Designing a minibinder against GvpU

The surface this binder covers on GvpU, a gas vesicle accessory protein from Hyalangium, is a hydrophobic patch formed by a helix and neighbouring strands, with a rim of polar and charged residues. The binder has 63 residues in three helices. All structures and binding effects described here are computed, not measured.

Target sequence: MADKAATGQQQSADEIHRLWQRGSTQDRFLQTLSNLLEQMYPNSKLGVPVTLSTGGMLVSGQLISAQWYFEQVGQQLTQAPAPAPAFAKITERFGKAIKSALDASNNGENQNYDPNFVHLMDAKFYTPGQQPIPSQQGGILWRGRISAVDGLTIGGLTSGM

Starting binder sequence: MSEKEKKKQKNFLSLISEYTDDPEIMKLARKAFKAALKAKGGNEKAIKEAKKALLKLIYKLIS

Predicted starting complex, target first:
Amino acid sequence: MADKAATGQQQSADEIHRLWQRGSTQDRFLQTLSNLLEQMYPNSKLGVPVTLSTGGMLVSGQLISAQWYFEQVGQQLTQAPAPAPAFAKITERFGKAIKSALDASNNGENQNYDPNFVHLMDAKFYTPGQQPIPSQQGGILWRGRISAVDGLTIGGLTSGM
Amino acid sequence: MSEKEKKKQKNFLSLISEYTDDPEIMKLARKAFKAALKAKGGNEKAIKEAKKALLKLIYKLIS
């Protein structure tokens, strides 16, 4: 009974994980690119120009590590006209959590680091027949689920790239 | 190179090796990681070279 109960609970957890994988079609290449950038942080703060297809829009920007994304969000929150330093501290904790998960994976302490989100800086949104958003300023910081990306190209849409 | 940086390099190369055994691609991956290490101090030329090396690796991976 105890072995069957433990086996049944283990089978249920494995089944939930398998169903999650099938219900969440993720671009392994985008996950790998994101992980590569995480491994290089903070030695090199690099952005890779990409264009993503998501939600009926194209999003063009620089793919960056999650750690760098949260660092920049925190900086924006402390330097805004209405500063939010408490919320900035919360975003810093997300960055530290990412670093801890990567370090644990690198030490062989558990699962591979498999990001579920893509992080962009200088992101702009393109809808056919419309001006990009933002249109007059530089792009924004953006993060989205990798499972919601249905297309990827290396390279940006903005001129001067 | 620190022990932490050596572990990061090992895992960086392991990620690439899941896709290919091609020694030329693995050479590009090592070059890209070393270029990232040289960019540690934030020198703009070093960052540009690291980005160039990383893009070269990525384009070779998807070719």

Each variant is made from, and compared with, the current lead, which at first is the starting binder.

Q: What does F12H+I16W do in the binder's first helix?

A: It is predicted to diminish binding greatly. Binder Phe12 rests against target Leu36, Gln39 and Met40, and binder Ile16 also meets Leu36. The variant cannot be placed reliably on the target. Histidine may be too polar here, or tryptophan too bulky, but the pair does not separate these possibilities.

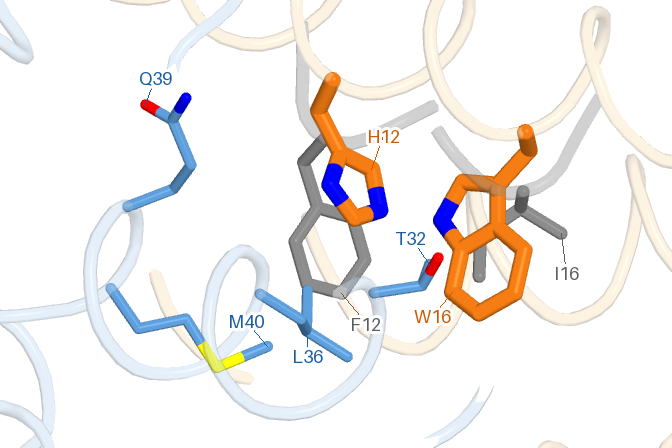
F12H+I16W near target Thr32, Leu36, Gln39 and Met40, with old side chains gray, new ones orange and target residues blue. Each close-up shows one of several predicted models, with close polar atoms joined by dashes; only those that persist from model to model count as bonds in the text.

Q: How does K51L, in the third helix, fare?

A: Predicted affinity is far lower. Binder Lys51 only grazes target Leu46, Gly47 and Gln62, yet with leucine there is no dependable bound arrangement. Such light contacts do not explain the loss.

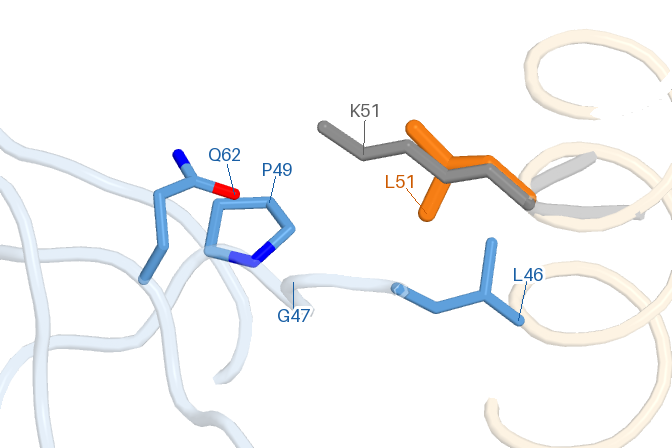
K51L, overlaid on the current lead's pose, near target Leu46, Gly47, Pro49 and Gln62.

Q: What happens when a loop replacement joins it, in K40H+K51L?

A: Predicted binding again falls steeply, and the binder's placement is uncertain. Binder Lys40 makes a backbone-to-backbone hydrogen bond with target Asn43, which histidine could in principle keep. Since K51L alone does comparable harm, this says little about K40H.

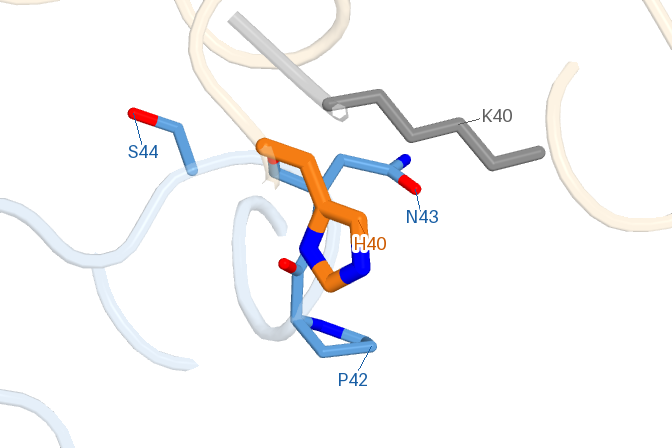
K40H, overlaid on the current lead's pose, near target Pro42, Asn43 and Ser44.

Q: What about Y19S+L54A, in the first and third helices?

A: This pair is predicted to diminish binding sharply. Binder Tyr19 lies against target Thr32 and hydrogen-bonds to it, while binder Leu54 covers target Met40 and Val48. No convincing complex emerges with the smaller residues, probably because too much packing surface is gone.

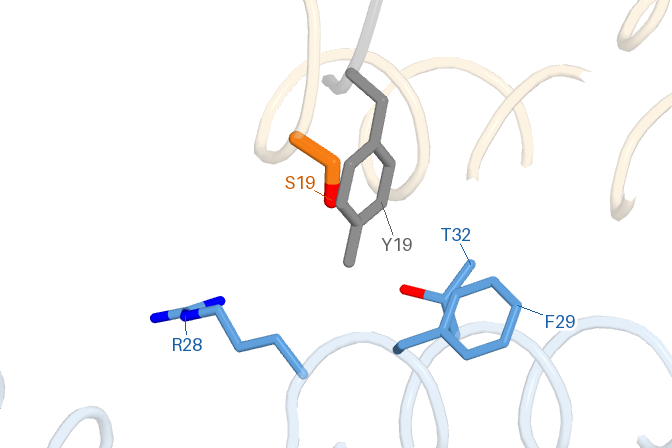
Y19S near target Arg28, Phe29 and Thr32.

Q: What is the effect of F12I, in the first helix?

A: Predicted affinity is about the same, so Phe12 stays. Isoleucine reaches the same target residues, Leu36, Gln39 and Met40, suggesting that hydrophobic bulk matters more than an aromatic ring. Elsewhere, binder Lys8 and Tyr19 gain hydrogen bonds to the target backbone at Gln39 and Phe29 respectively, while binder Leu15 loses its packing with target Leu36.

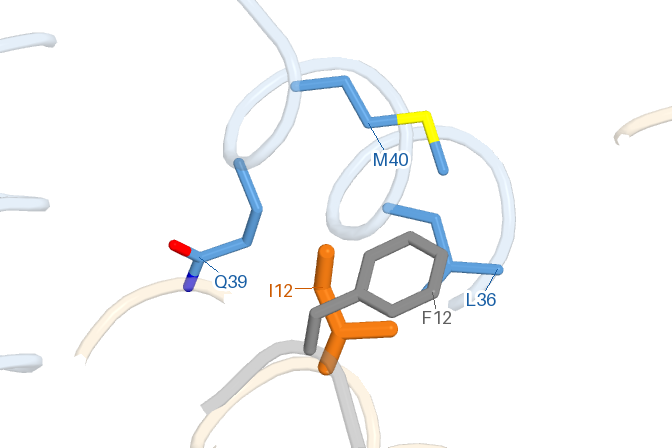
F12I near target Leu36, Gln39 and Met40.

Q: How does K8M+I16V, in the same helix, compare?

A: It has lower predicted affinity. Binder Lys8 donates a hydrogen bond to the backbone of target Tyr41, which methionine's side chain cannot do. Binder Val16, a carbon smaller than isoleucine, scarcely reaches target Leu36. Either loss could be responsible.

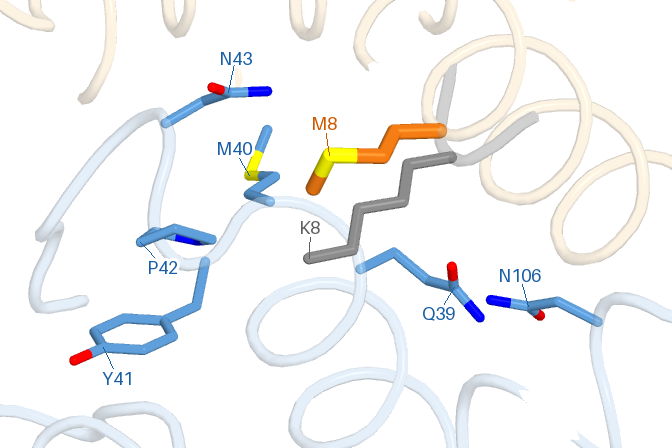
K8M near target Gln39, Met40, Tyr41 and Asn43.

Q: What does I58A do in the third helix?

A: It is predicted to diminish binding severely. Binder Ile58 nestles among target Leu33, Val48 and Ile154, and the alanine variant has no well-defined position on the target. A lone methyl group probably leaves this hydrophobic site underfilled.

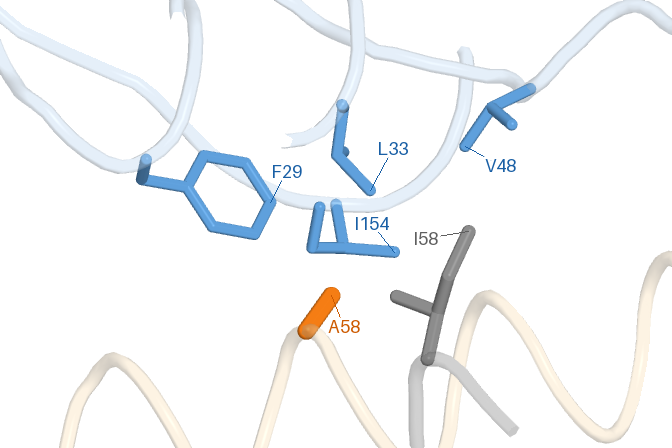
I58A near target Phe29, Leu33, Val48 and Ile154.

Q: What comes of L37K+L54M, in the second and third helices?

A: Predicted affinity is lower. Binder Leu37 leans on target Asn43, whereas lysine only brushes it. Binder Met54 keeps the contact with target Met40 but trades target Val48 for Leu36. Branched leucine may fit better at either site, though the effects cannot be separated.

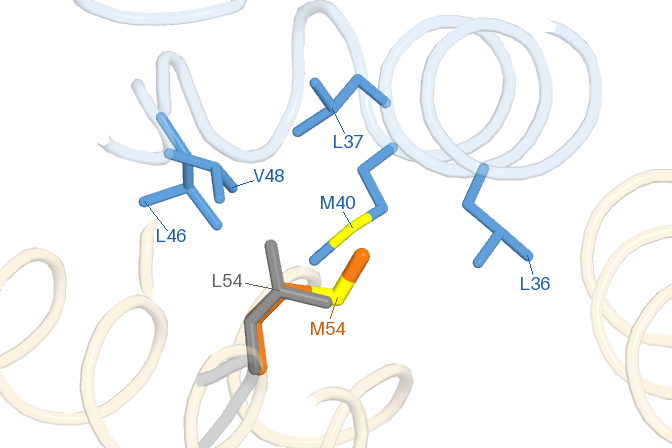
L54M near target Leu36, Met40, Leu46 and Val48.

Q: And A36W+K40S, in the second helix and the following loop?

A: Modelled binding is much weaker, with no trustworthy placement. Binder Ala36 sits against target Met40, where tryptophan may not have room. Serine might also disturb the binder loop that bonds to target Asn43.

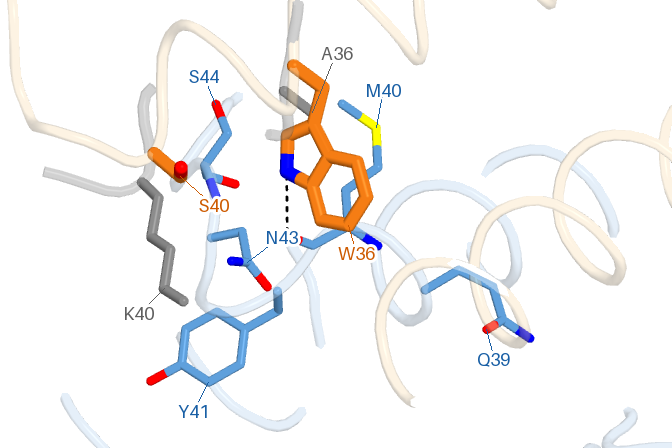
A36W+K40S near target Gln39, Met40, Tyr41, Asn43 and Ser44.

Q: How does A36T+I62L, in the second and third helices, fare?

A: It is predicted to diminish binding. Binder Thr36 still meets target Met40, and binder Leu62 keeps the contact with target Phe29 while adding Ile154. These contacts do not account for the decline.

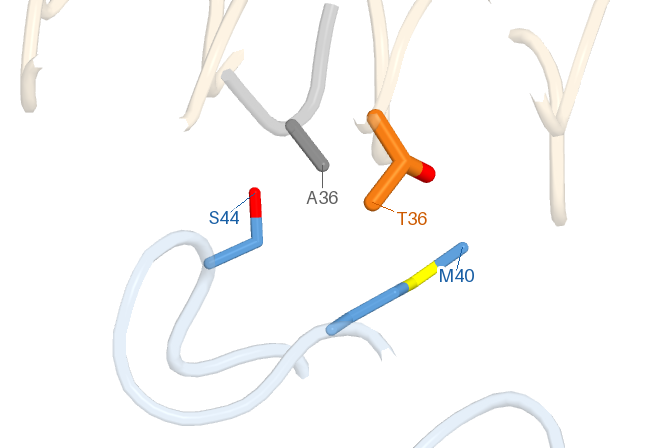
A36T near target Met40 and Ser44.

Q: What does I62W do near the binder's C-terminus?

A: Predicted binding is essentially unchanged, and the starting binder remains the current lead. Tryptophan extends from target Phe29 across Leu152, Thr153 and Ile154. More contact evidently need not mean higher predicted affinity.

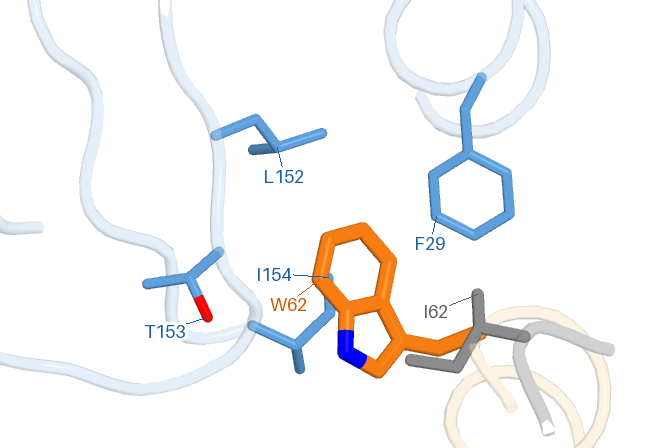
I62W near target Phe29, Leu152, Thr153 and Ile154.

Q: What follows from K4E, a charge reversal early in the first helix?

A: It is predicted to boost binding, and this variant becomes the current lead. Binder Lys4 forms a salt bridge with target Asp103 but lies near the like charge of target Lys99. Glutamate reverses the arrangement, pairing with Lys99 while sitting close to Asp103. Each has an attraction and a repulsion, so the contacts alone do not explain the preference.

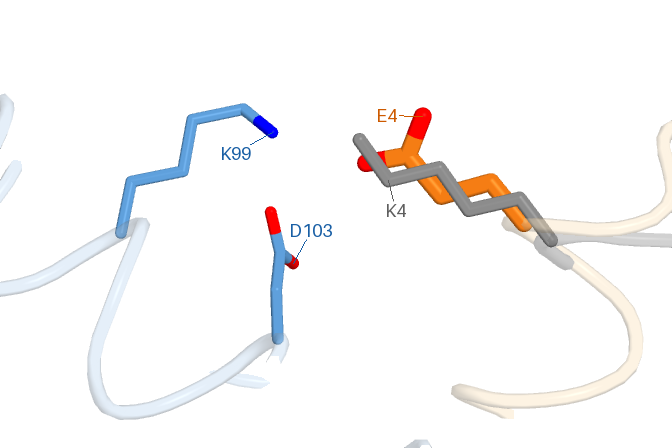
K4E near target Lys99 and Asp103.

Q: What if E4Q then makes that position neutral?

A: Predicted affinity holds about level, and Glu4 is kept. Glutamine loses the salt bridge to target Lys99 and only skims target Asp103. The earlier gain may therefore owe more to removing the binder's lysine than to forming a new bridge.

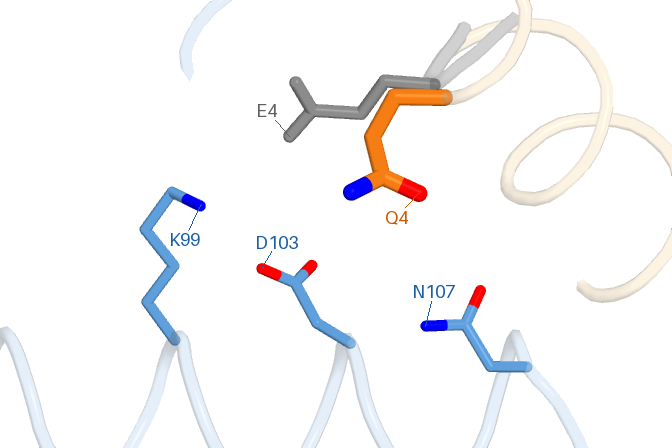
E4Q near target Lys99, Asp103 and Asn107.

Q: How does F12K, further along that helix, compare?

A: Predicted affinity is far lower. Binder Phe12 covers target Leu36, Gln39 and Met40, whereas the lysine variant yields no credible complex. Since isoleucine is tolerated here, the likely problem is burying a charge against a largely nonpolar surface.

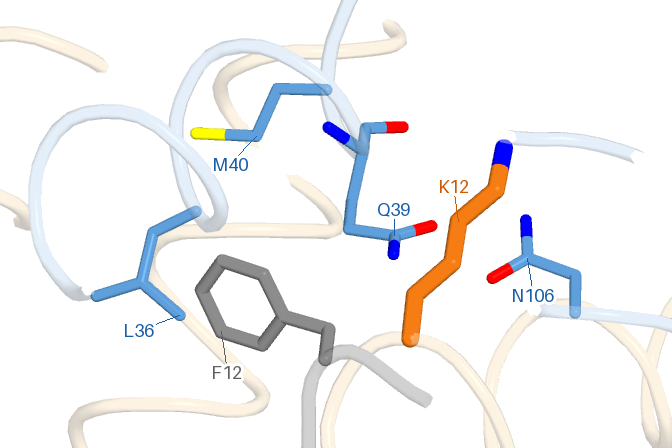
F12K, overlaid on the current lead's pose, near target Leu36, Gln39, Met40 and Asn106.

Q: What does N11K+I58V do in the first and third helices?

A: It is predicted to boost binding greatly, and both replacements join Glu4 in the current lead. Binder Asn11 touches and hydrogen-bonds to target Asn106. The longer lysine gives up that bond, lies along target Gln39 and Asn106, and hydrogen-bonds to target Asn112. Binder Val58 retains isoleucine's contacts with target Leu33, Val48 and Ile154.

Nearby, binder Leu54, Leu55 and Ile62 gain packing with target Leu46, Val48 and Ile154 respectively. Valine may let the helix settle closer while still filling a site too large for alanine, but neither replacement can be credited alone.

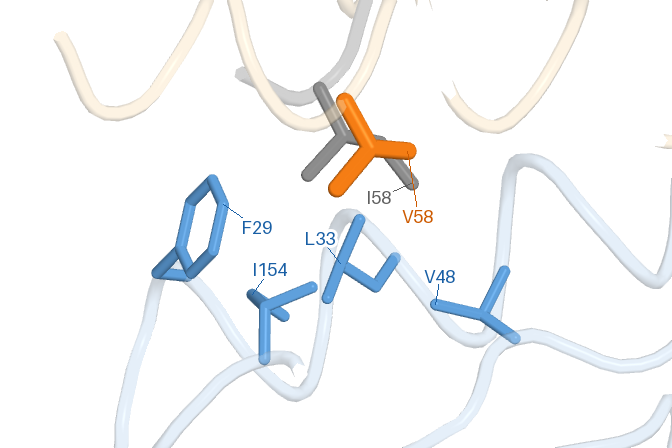
I58V near target Phe29, Leu33, Val48 and Ile154.

Q: What is the effect of Y19W, in the first helix?

A: Predicted affinity hardly moves, so Tyr19 stays. In the current lead, this tyrosine rests on target Phe29 and Thr32. Tryptophan keeps both contacts, reaches target Arg28 and hydrogen-bonds to Thr32, suggesting that either aromatic side chain covers the site adequately.

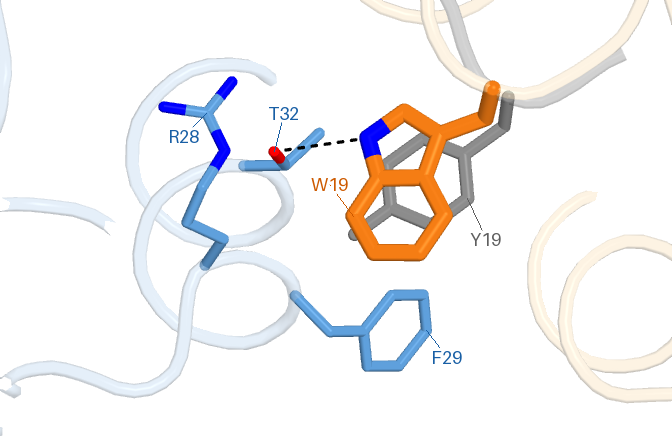
Y19W near target Arg28, Phe29 and Thr32.

The best design overall carries K4E+N11K+I58V. Its interface is modelled with confidence, and its predicted affinity is far higher than the starting binder's.

Final binder sequence: MSEEEKKKQKKFLSLISEYTDDPEIMKLARKAFKAALKAKGGNEKAIKEAKKALLKLVYKLIS

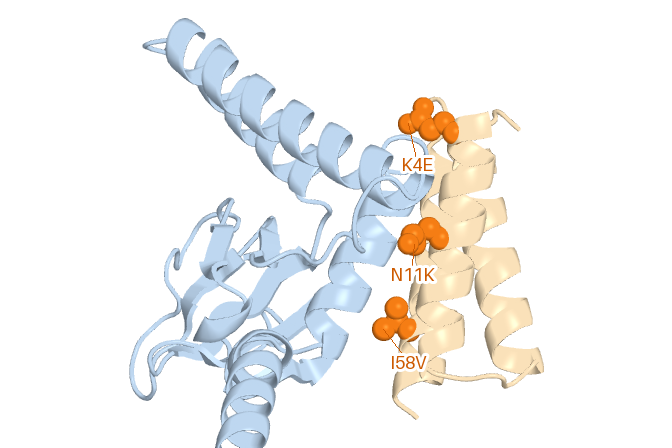
The final complex, with the target pale blue, the binder pale orange and the side chains that differ from the start as orange spheres.

Against GvpU, the predictions favor a closely fitted hydrophobic centre. On the binder, this means phenylalanine or isoleucine at 12, with Leu15 and Ile16, over the target helix around Leu36. It also means binder Leu54 against target Met40 and Val48, and a branched hydrophobic residue at binder position 58 among target Leu33, Val48 and Ile154. Beside target Phe29, binder position 19 accepts tyrosine or tryptophan, and 62 accepts isoleucine or tryptophan.

At the rim, they favor glutamate or glutamine over lysine at binder position 4, and Lys11 when paired with Val58. The best design also keeps a small Ala36 and hydrogen bonds from its Lys8, Lys40 and Lys51 to target Tyr41, Asn43 and Gln62 respectively. The predictions argue against lysine at binder position 12, alanine at 58 and leucine at 51. Shrinking 16, 19 or 54 and enlarging 36 also look unfavorable, though that evidence comes only from paired replacements.